Biochemist: One isoleucine on a target strand stands out, with side chains from two helices and a strand of the starting minibinder gathered around it. The target is an Asp23/Gls24 family envelope stress response protein from Eubacteriales.

Its sequence is: MSFANNNGIVQISDDVLVAIVQTATMEIDGVYSINSNLASEIIGRFGKKTAFKGINIFNEENKLIININLSIKQNYKILEVCENVQNKVKTAIENMTGLDIDKININVVSIELDKNKNLDKKED

The 72-residue binder starts as: DNSLEEMEEYVEELLENDGDEEEVEELLEMVEDVLEQMEEMEKNGGPQGITFSERAKRHFRRLARMVKGYLN

Modelled complex:
Amino acid sequence: MSFANNNGIVQISDDVLVAIVQTATMEIDGVYSINSNLASEIIGRFGKKTAFKGINIFNEENKLIININLSIKQNYKILEVCENVQNKVKTAIENMTGLDIDKININVVSIELDKNKNLDKKED
Amino acid sequence: DNSLEEMEEYVEELLENDGDEEEVEELLEMVEDVLEQMEEMEKNGGPQGITFSERAKRHFRRLARMVKGYLN
């Protein structure tokens, strides 16, 4: 992925960007998983955007736009978890790469229930 | 994806078997909490780029109707 500055063009590996986002996201308490889908693989193959396992990163006017699909653990404040992810990812990308971020979009795709606990209670 | 379908199956099974009143109340509290948080996200999260997927919203609204209908 290429970025322009006053001195020329900076190239940063798509894998590096995804790894930073993935790691920062999974560090937040309350995140169950980052969801992937087939569309992410297809988009990556066409080469327009970086799409890995529920993470889309693309450059708009020399700024990053990051889209993250999350599953959140039961009994967490969803908005707080999502805001913590946004802050952690922003800080991690800016510190490790120096790149500007336009926005980080979070799409909550599910909430994980503790079904096994309830099923065990009901078994008898 | 799978977790939403598994959740719906769990709820249906619980309600069909006249589940433990305590478990049904806990389920309703969880579902209502999620719906309340969805409403907060729509007011506060949208401008910040935080959304709930439309599929997840439909699932939780359906779950809420199922549980409330059962308790009433």
């Amino acid at each position: 992925m290429s970025f322009a500055n006053n001195n020329g063009i900076v190239q940063i590996s798509d894998d590096v960007l995804v790894a930073i986002v993935q790691t920062a996201t999974m560090e937040i308490d309350g995140v169950y998983s980052i969801n992937s889908n087939l569309a992410s693989e297809i988009i990556g193959r066409f080469g327009k955007k970086t799409a890995f396992k529920g993470i889309n990163i693309f450059n708009e006017e020399n700024k990053l736009i990051i889209n993250i699909n999350l599953s959140i653990k039961q009994n967490y404040k969803i908005l707080e978890v999502c805001e913590n992810v946004q802050n952690k990812v922003k800080t991690a990308i800016e510190n490790m790469t120096g790149l500007d971020i336009d926005k980080i979009n979070i799409n909550v795709v599910s909430i994980e229930l503790d079904k096994n606990k309830n099923l065990d209670k009901k078994e008898d | 994806d799978n977790s939403l379908e598994e959740m719906e199956e769990y709820v249906e099974e619980l309600l069909e078997n006249d589940g433990d009143e305590e478990e049904v109340e806990e389920l309703l509290e969880m579902v209502e909490d999620v719906l309340e948080q969805m409403e907060e996200m729509e007011k506060n999260g949208g401008p910040q780029g935080i959304t709930f997927s439309e599929r997840a919203k439909r699932h939780f609204r359906r779950l809420a109707r199922m549980v409330k209908g059962y308790l009433n």

Structural biologist: That isoleucine is I111. Every structure and outcome here is computed by a prediction model, and no binding has been measured. Each mutant is built on the working design, the best so far, and compared with it.

Biochemist: Binder S53, in the loop after the strand, touches target V109 and hydrogen-bonds through its backbone to N107 and V108. I'd welcome your opinion on whether S53→A pushes affinity up or down.

Structural biologist: Far down, in the prediction, so serine stays. The model finds no reliable placement for this mutant. Alanine could make the same backbone bonds, so the contacts don't explain the loss; perhaps serine helps shape the loop.

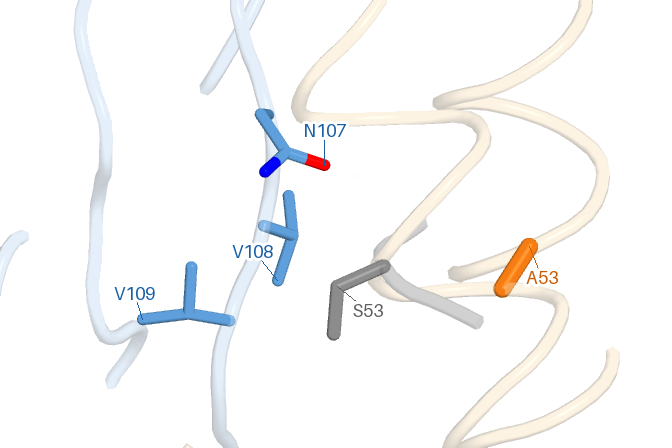
S53→A, laid onto the earlier pose, with the old side chain gray, the new one orange and target N107, V108 and V109 blue. Only one of the repeated predictions is pictured each time, with dashes for its possible hydrogen bonds; the discussion ignores those that don't recur across predictions.

Biochemist: Q37, in the binder's second helix, hydrogen-bonds to the target backbone at Y76 and I78 and rests against I78. Tighter or looser binding after Q37→A?

Structural biologist: Looser, as modelled, and the binding arrangement becomes uncertain. Alanine has no side-chain amide to offer that backbone, which probably removes an anchor.

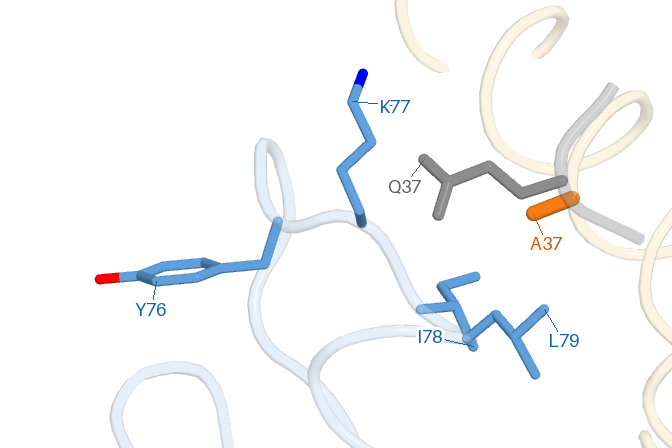
Q37→A beside target Y76, K77, I78 and L79.

Biochemist: Y10, in the binder's first helix, lies against target N118 and L119. Is the Y10→F mutant a stronger binder than the working design, or a weaker one?

Structural biologist: Neither; it is predicted to bind about equally, and tyrosine stays. Phenylalanine meets target K115 instead, in the same loop. The hydroxyl seems dispensable.

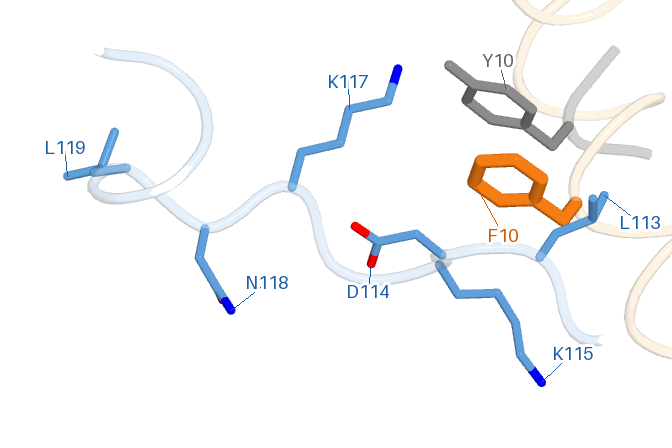
Y10→F near target L113, K115, N118 and L119.

Biochemist: Binder M41, in the second helix, contacts target I78. Which direction does binding move with M41→I?

Structural biologist: Upward, by the prediction, and the change enters the working design. Isoleucine reaches both I78 and L79 on the target helix. A compact, branched side chain may suit that hydrophobic pair better than flexible methionine.

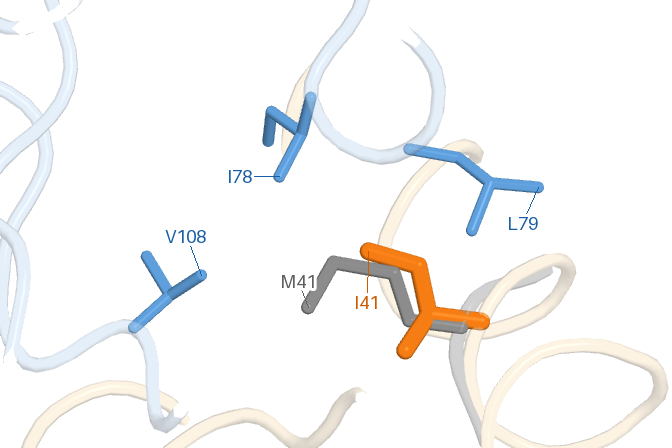
M41→I with target I78, L79 and V108.

Biochemist: In the same binder helix, M30 touches target Q74 and L113. In your opinion, does M30→F push affinity up or down?

Structural biologist: Up, as computed, so F30 is carried forward. The ring keeps both partners and adds target I111, plausibly covering more hydrophobic surface. A salt bridge from binder E6 to target K115 disappears, but the mutant still comes out ahead.

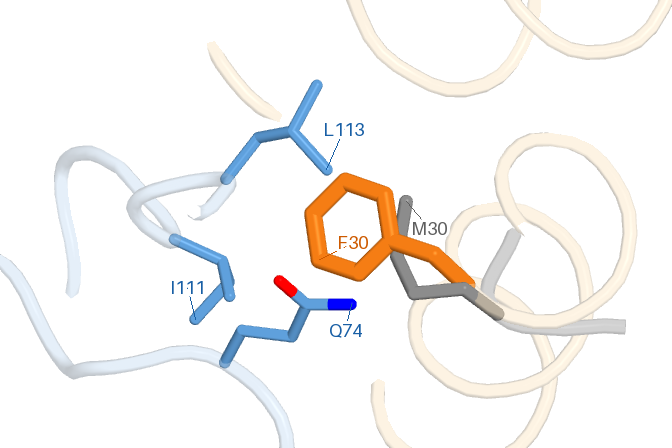
M30→F beside target Q74, I111 and L113.

Biochemist: Binder L4, in the first helix, sits against target S110. In the second, E40 grazes target L79, while Q48 hydrogen-bonds to target E83 and, through its backbone, Q86. Tighter or looser after L4→Y/E40→M/Q48→Y?

Structural biologist: Much looser, the model predicts, and none is kept. Y4 still touches target S110 and adds a hydrogen bond to the V109 backbone. M40 only brushes target L79, and Y48 keeps the bond to target Q86 but loses E83. Elsewhere, binder S3 and Q37 lose their bonds to target S110 and Y76 respectively, and binder I50 leaves target L79. The disturbance looks widespread, and no single change can be blamed.

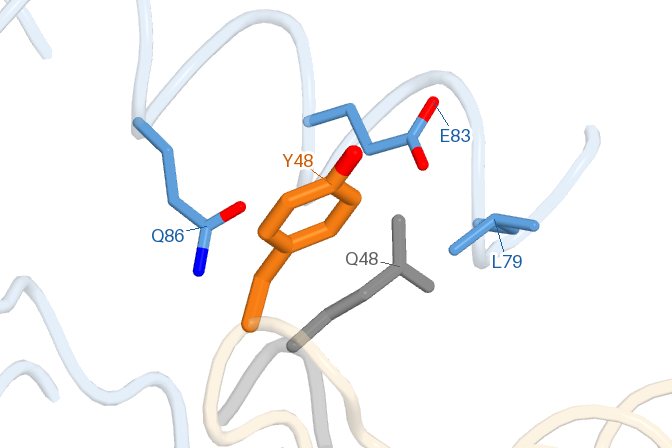
Q48→Y with target L79, E83 and Q86.

Biochemist: I50, on the binder's strand, nestles against L79, C82 and Q86 of the target helix. Which better describes I50→V, a stronger binder or a weaker one?

Structural biologist: Neither; expected binding is about the same, and isoleucine remains. Valine holds target L79 and C82 without reaching Q86, suggesting that this last contact matters little.

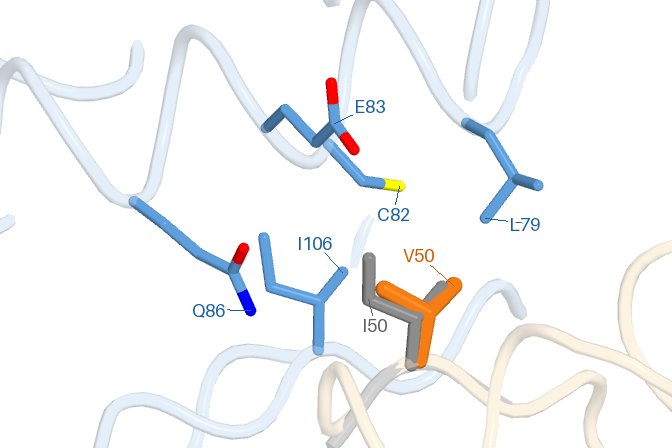
I50→V among target L79, C82, Q86 and I106.

Biochemist: With binder I50 still against those three residues, which direction does binding move with I50→S?

Structural biologist: Steeply downward in the prediction, with no dependable bound structure. Serine is small and polar, so it probably cannot supply the hydrophobic packing that isoleucine and valine share.

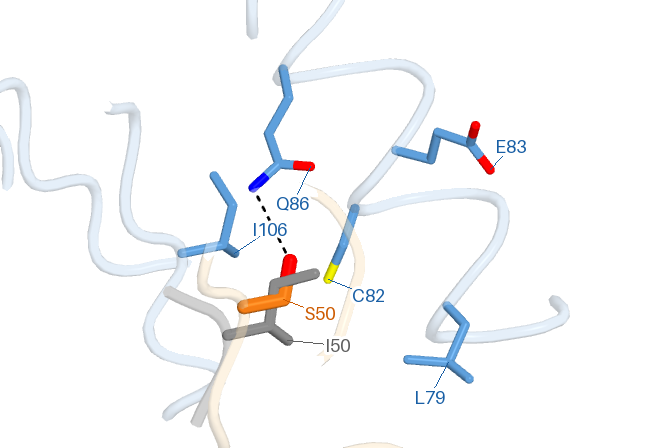
I50→S among target L79, C82, Q86 and I106.

Biochemist: I'd welcome your view on I50→L, again replacing the isoleucine against target L79, C82 and Q86. Is affinity pushed up or down?

Structural biologist: Down, as modelled. Leucine touches target C82 and I106, while binder P47 picks up L79. Binder Q48 loses its bond to target E83, and binder F52 loses target I111. I infer that hydrophobicity alone isn't enough: isoleucine and valine branch at the beta carbon, which suits a strand and may fit this spot better.

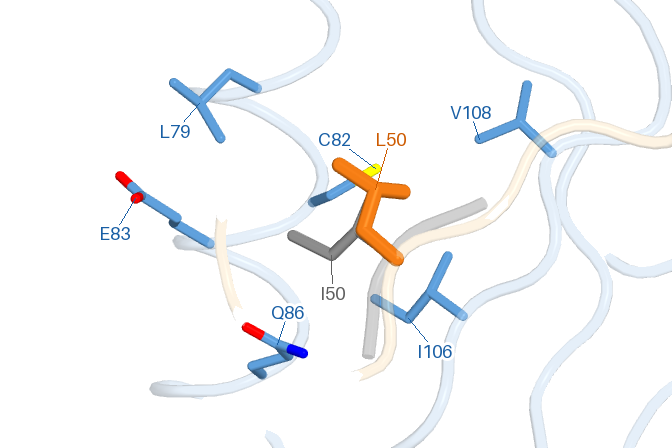
I50→L with target L79, C82, E83, Q86 and I106.

Biochemist: In the working design, binder Y10 now leans on target L113. Tighter or looser after Y10→L?

Structural biologist: Looser, by the prediction. Leucine scarcely reaches L113. The salt bridge from binder E6 to target K115 returns, and binder Q37 loses its bond to target Y76. Since phenylalanine is tolerated, an aromatic ring's reach seems to be what counts.

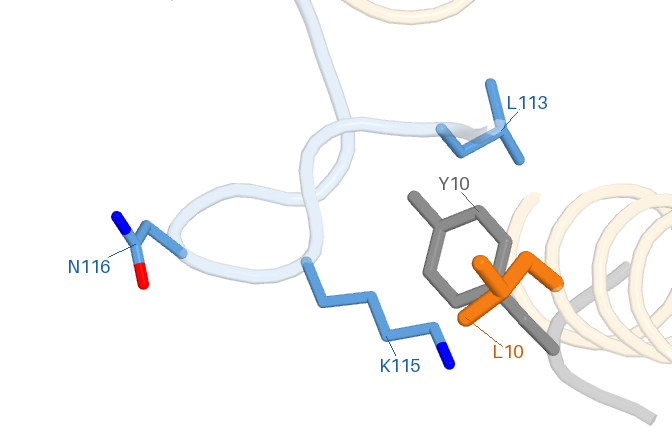
Y10→L near target L113, K115 and N116.

Biochemist: Binder E6, in the first helix, currently has no stable partner on the target. Is E6→T a stronger binder than the working design, or a weaker one?

Structural biologist: Neither; it is modelled as roughly equivalent and isn't kept. Threonine finds no lasting partner either. Binder Q37 loses its bond to target Y76 here too, so that loss alone appears tolerable.

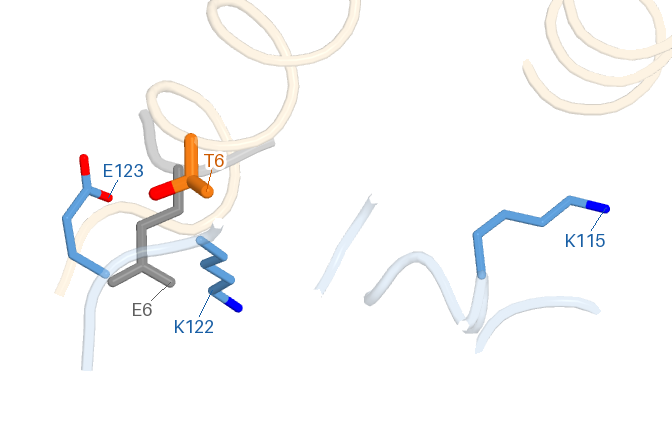
E6→T with target K115, K122 and E123.

Biochemist: And for that same unengaged glutamate, which direction does binding move with E6→A?

Structural biologist: Nowhere; predicted binding stays about flat, and E6 remains. Alanine also makes no steady contact, so this position probably contributes little to the interface.

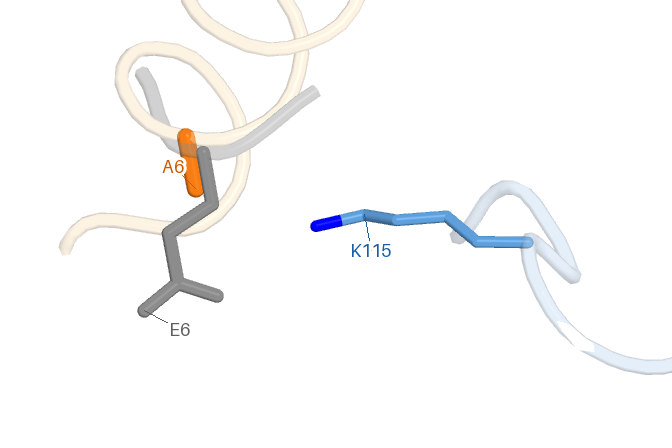
E6→A with target K115.

Biochemist: Back to binder L4, resting on target S110. Would you expect L4→T to push affinity up or down?

Structural biologist: Down, according to the model. Threonine has no consistent contact, and neighbouring binder S3 loses its hydrogen bond to target S110. The shorter side chain may fail to seat this end of the helix.

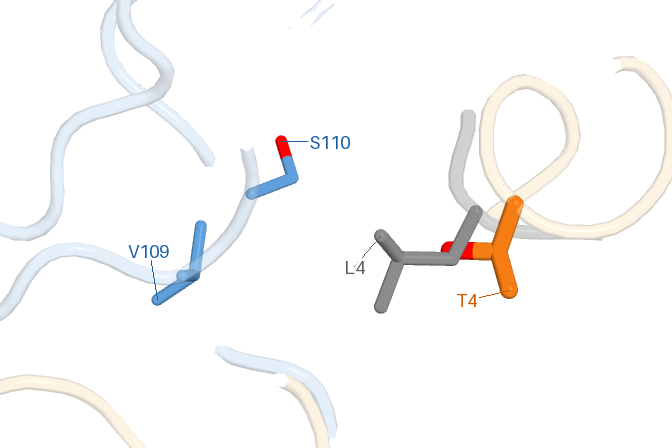
L4→T beside target V109 and S110.

Biochemist: Tighter or looser after L4→F, putting a ring where leucine meets target S110?

Structural biologist: Looser, as computed, so leucine stays. Phenylalanine does touch S110, yet the bond from binder S3 is lost. That happens in every mutant replacing L4, including the one with tyrosine, so leucine's shape may be what positions S3.

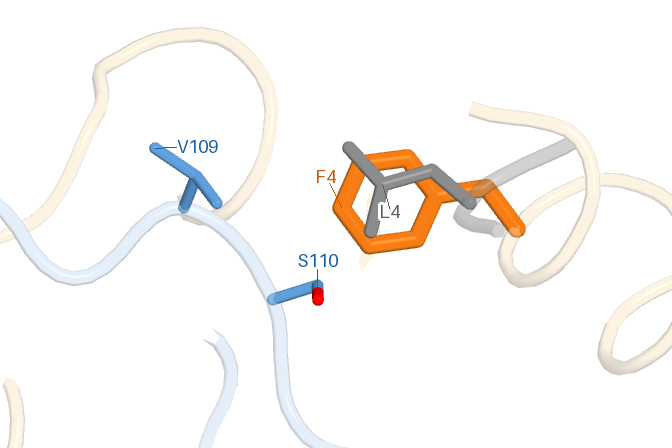
L4→F beside target V109 and S110.

Biochemist: Binder Q37 still bonds to the target backbone at Y76 and I78 and lies against I78. Which better describes Q37→H, a stronger binder or a weaker one?

Structural biologist: A far weaker one in the prediction, which cannot place it with confidence. Histidine can form hydrogen bonds, but its ring presumably cannot reproduce the reach and geometry of glutamine's amide. Alanine lacks those too.

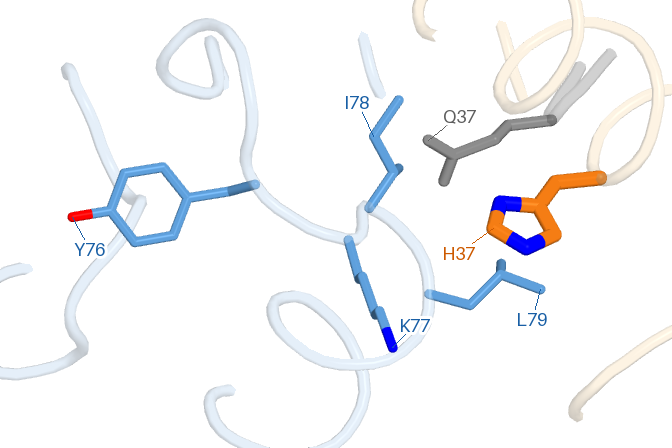
Q37→H beside target Y76, K77, I78 and L79.

Biochemist: Binder M7, in the first helix, contacts target L113. Which direction does binding move with M7→Q?

Structural biologist: Upward, as predicted, and Q7 joins the working design. It hydrogen-bonds to the backbone of target I111. Glutamine is about as long as methionine, and its amide likely satisfies a polar group on the strand that methionine serves poorly.

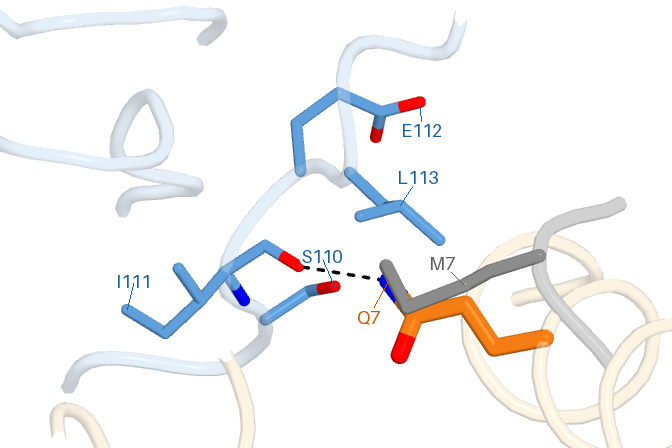
M7→Q along target S110, I111, E112 and L113.

Biochemist: D1, at the binder's tip, just brushes target N37. In the second helix, E26 has no steady partner, and I41 touches target I78 and L79. What is your opinion of D1→S/E26→R/I41→V: affinity up or down?

Structural biologist: Up, the model predicts, and all three are kept. S1 grazes target N35, R26 lies against target K117, and V41 retains only target L79. Binder Y10 also gains target K115. The added contacts with that loop may help, but these changes arrive together, so none can take the credit.

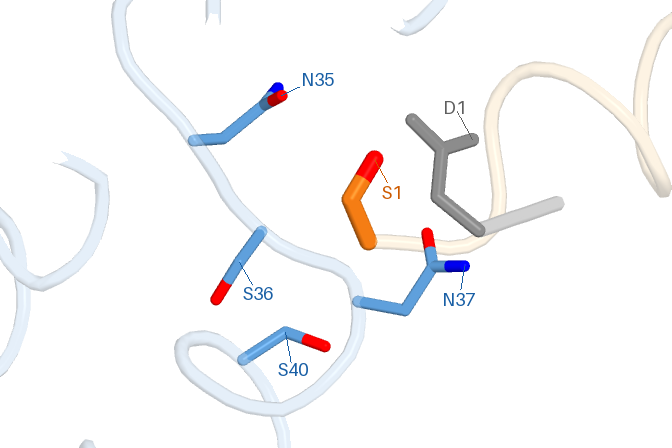
D1→S near target N35, S36, N37 and S40.

Biochemist: Which design ranks best overall?

Structural biologist: That last mutant, carrying D1→S/M7→Q/E26→R/M30→F/M41→V relative to the start. It is predicted to bind far better than the starting design, with a confidently modelled interface.

Its sequence is: SNSLEEQEEYVEELLENDGDEEEVERLLEFVEDVLEQMEEVEKNGGPQGITFSERAKRHFRRLARMVKGYLN

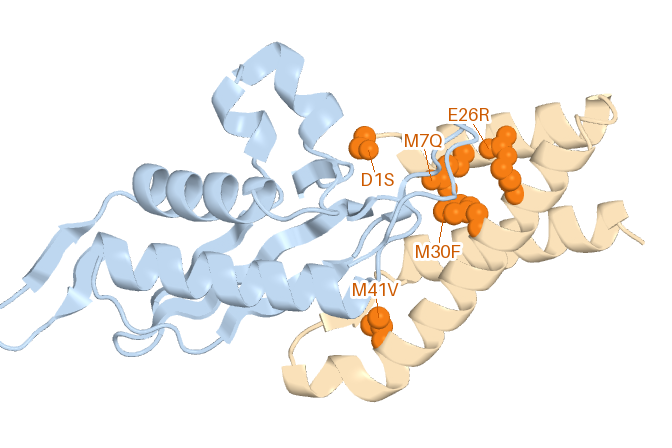
The whole final complex, with the target pale blue, the binder pale orange and side chains that differ from the start as orange spheres.

Biochemist: So what does this target want from a binder?

Structural biologist: The predictions favor backbone pairing with target I106 and V108, supplied by binder G49, T51 and S53, with hydrophobic packing alongside. Binder F30, V34, F52 and F60 surround target I111, and phenylalanine does better than methionine at 30. Facing the target helix, they favor beta-branched side chains: isoleucine or valine at binder position 50, and isoleucine over methionine at 41, where valine appears only in combination.

They also favor glutamine at binder positions 7 and 37 to reach the target backbone, an aromatic ring at 10, leucine at 4 and serine at 53, while position 6 is tolerant. They argue against threonine or phenylalanine at 4, leucine at 10 or 50 and alanine at 37, and most strongly against histidine at 37, serine at 50, alanine at 53 and the combination L4→Y/E40→M/Q48→Y.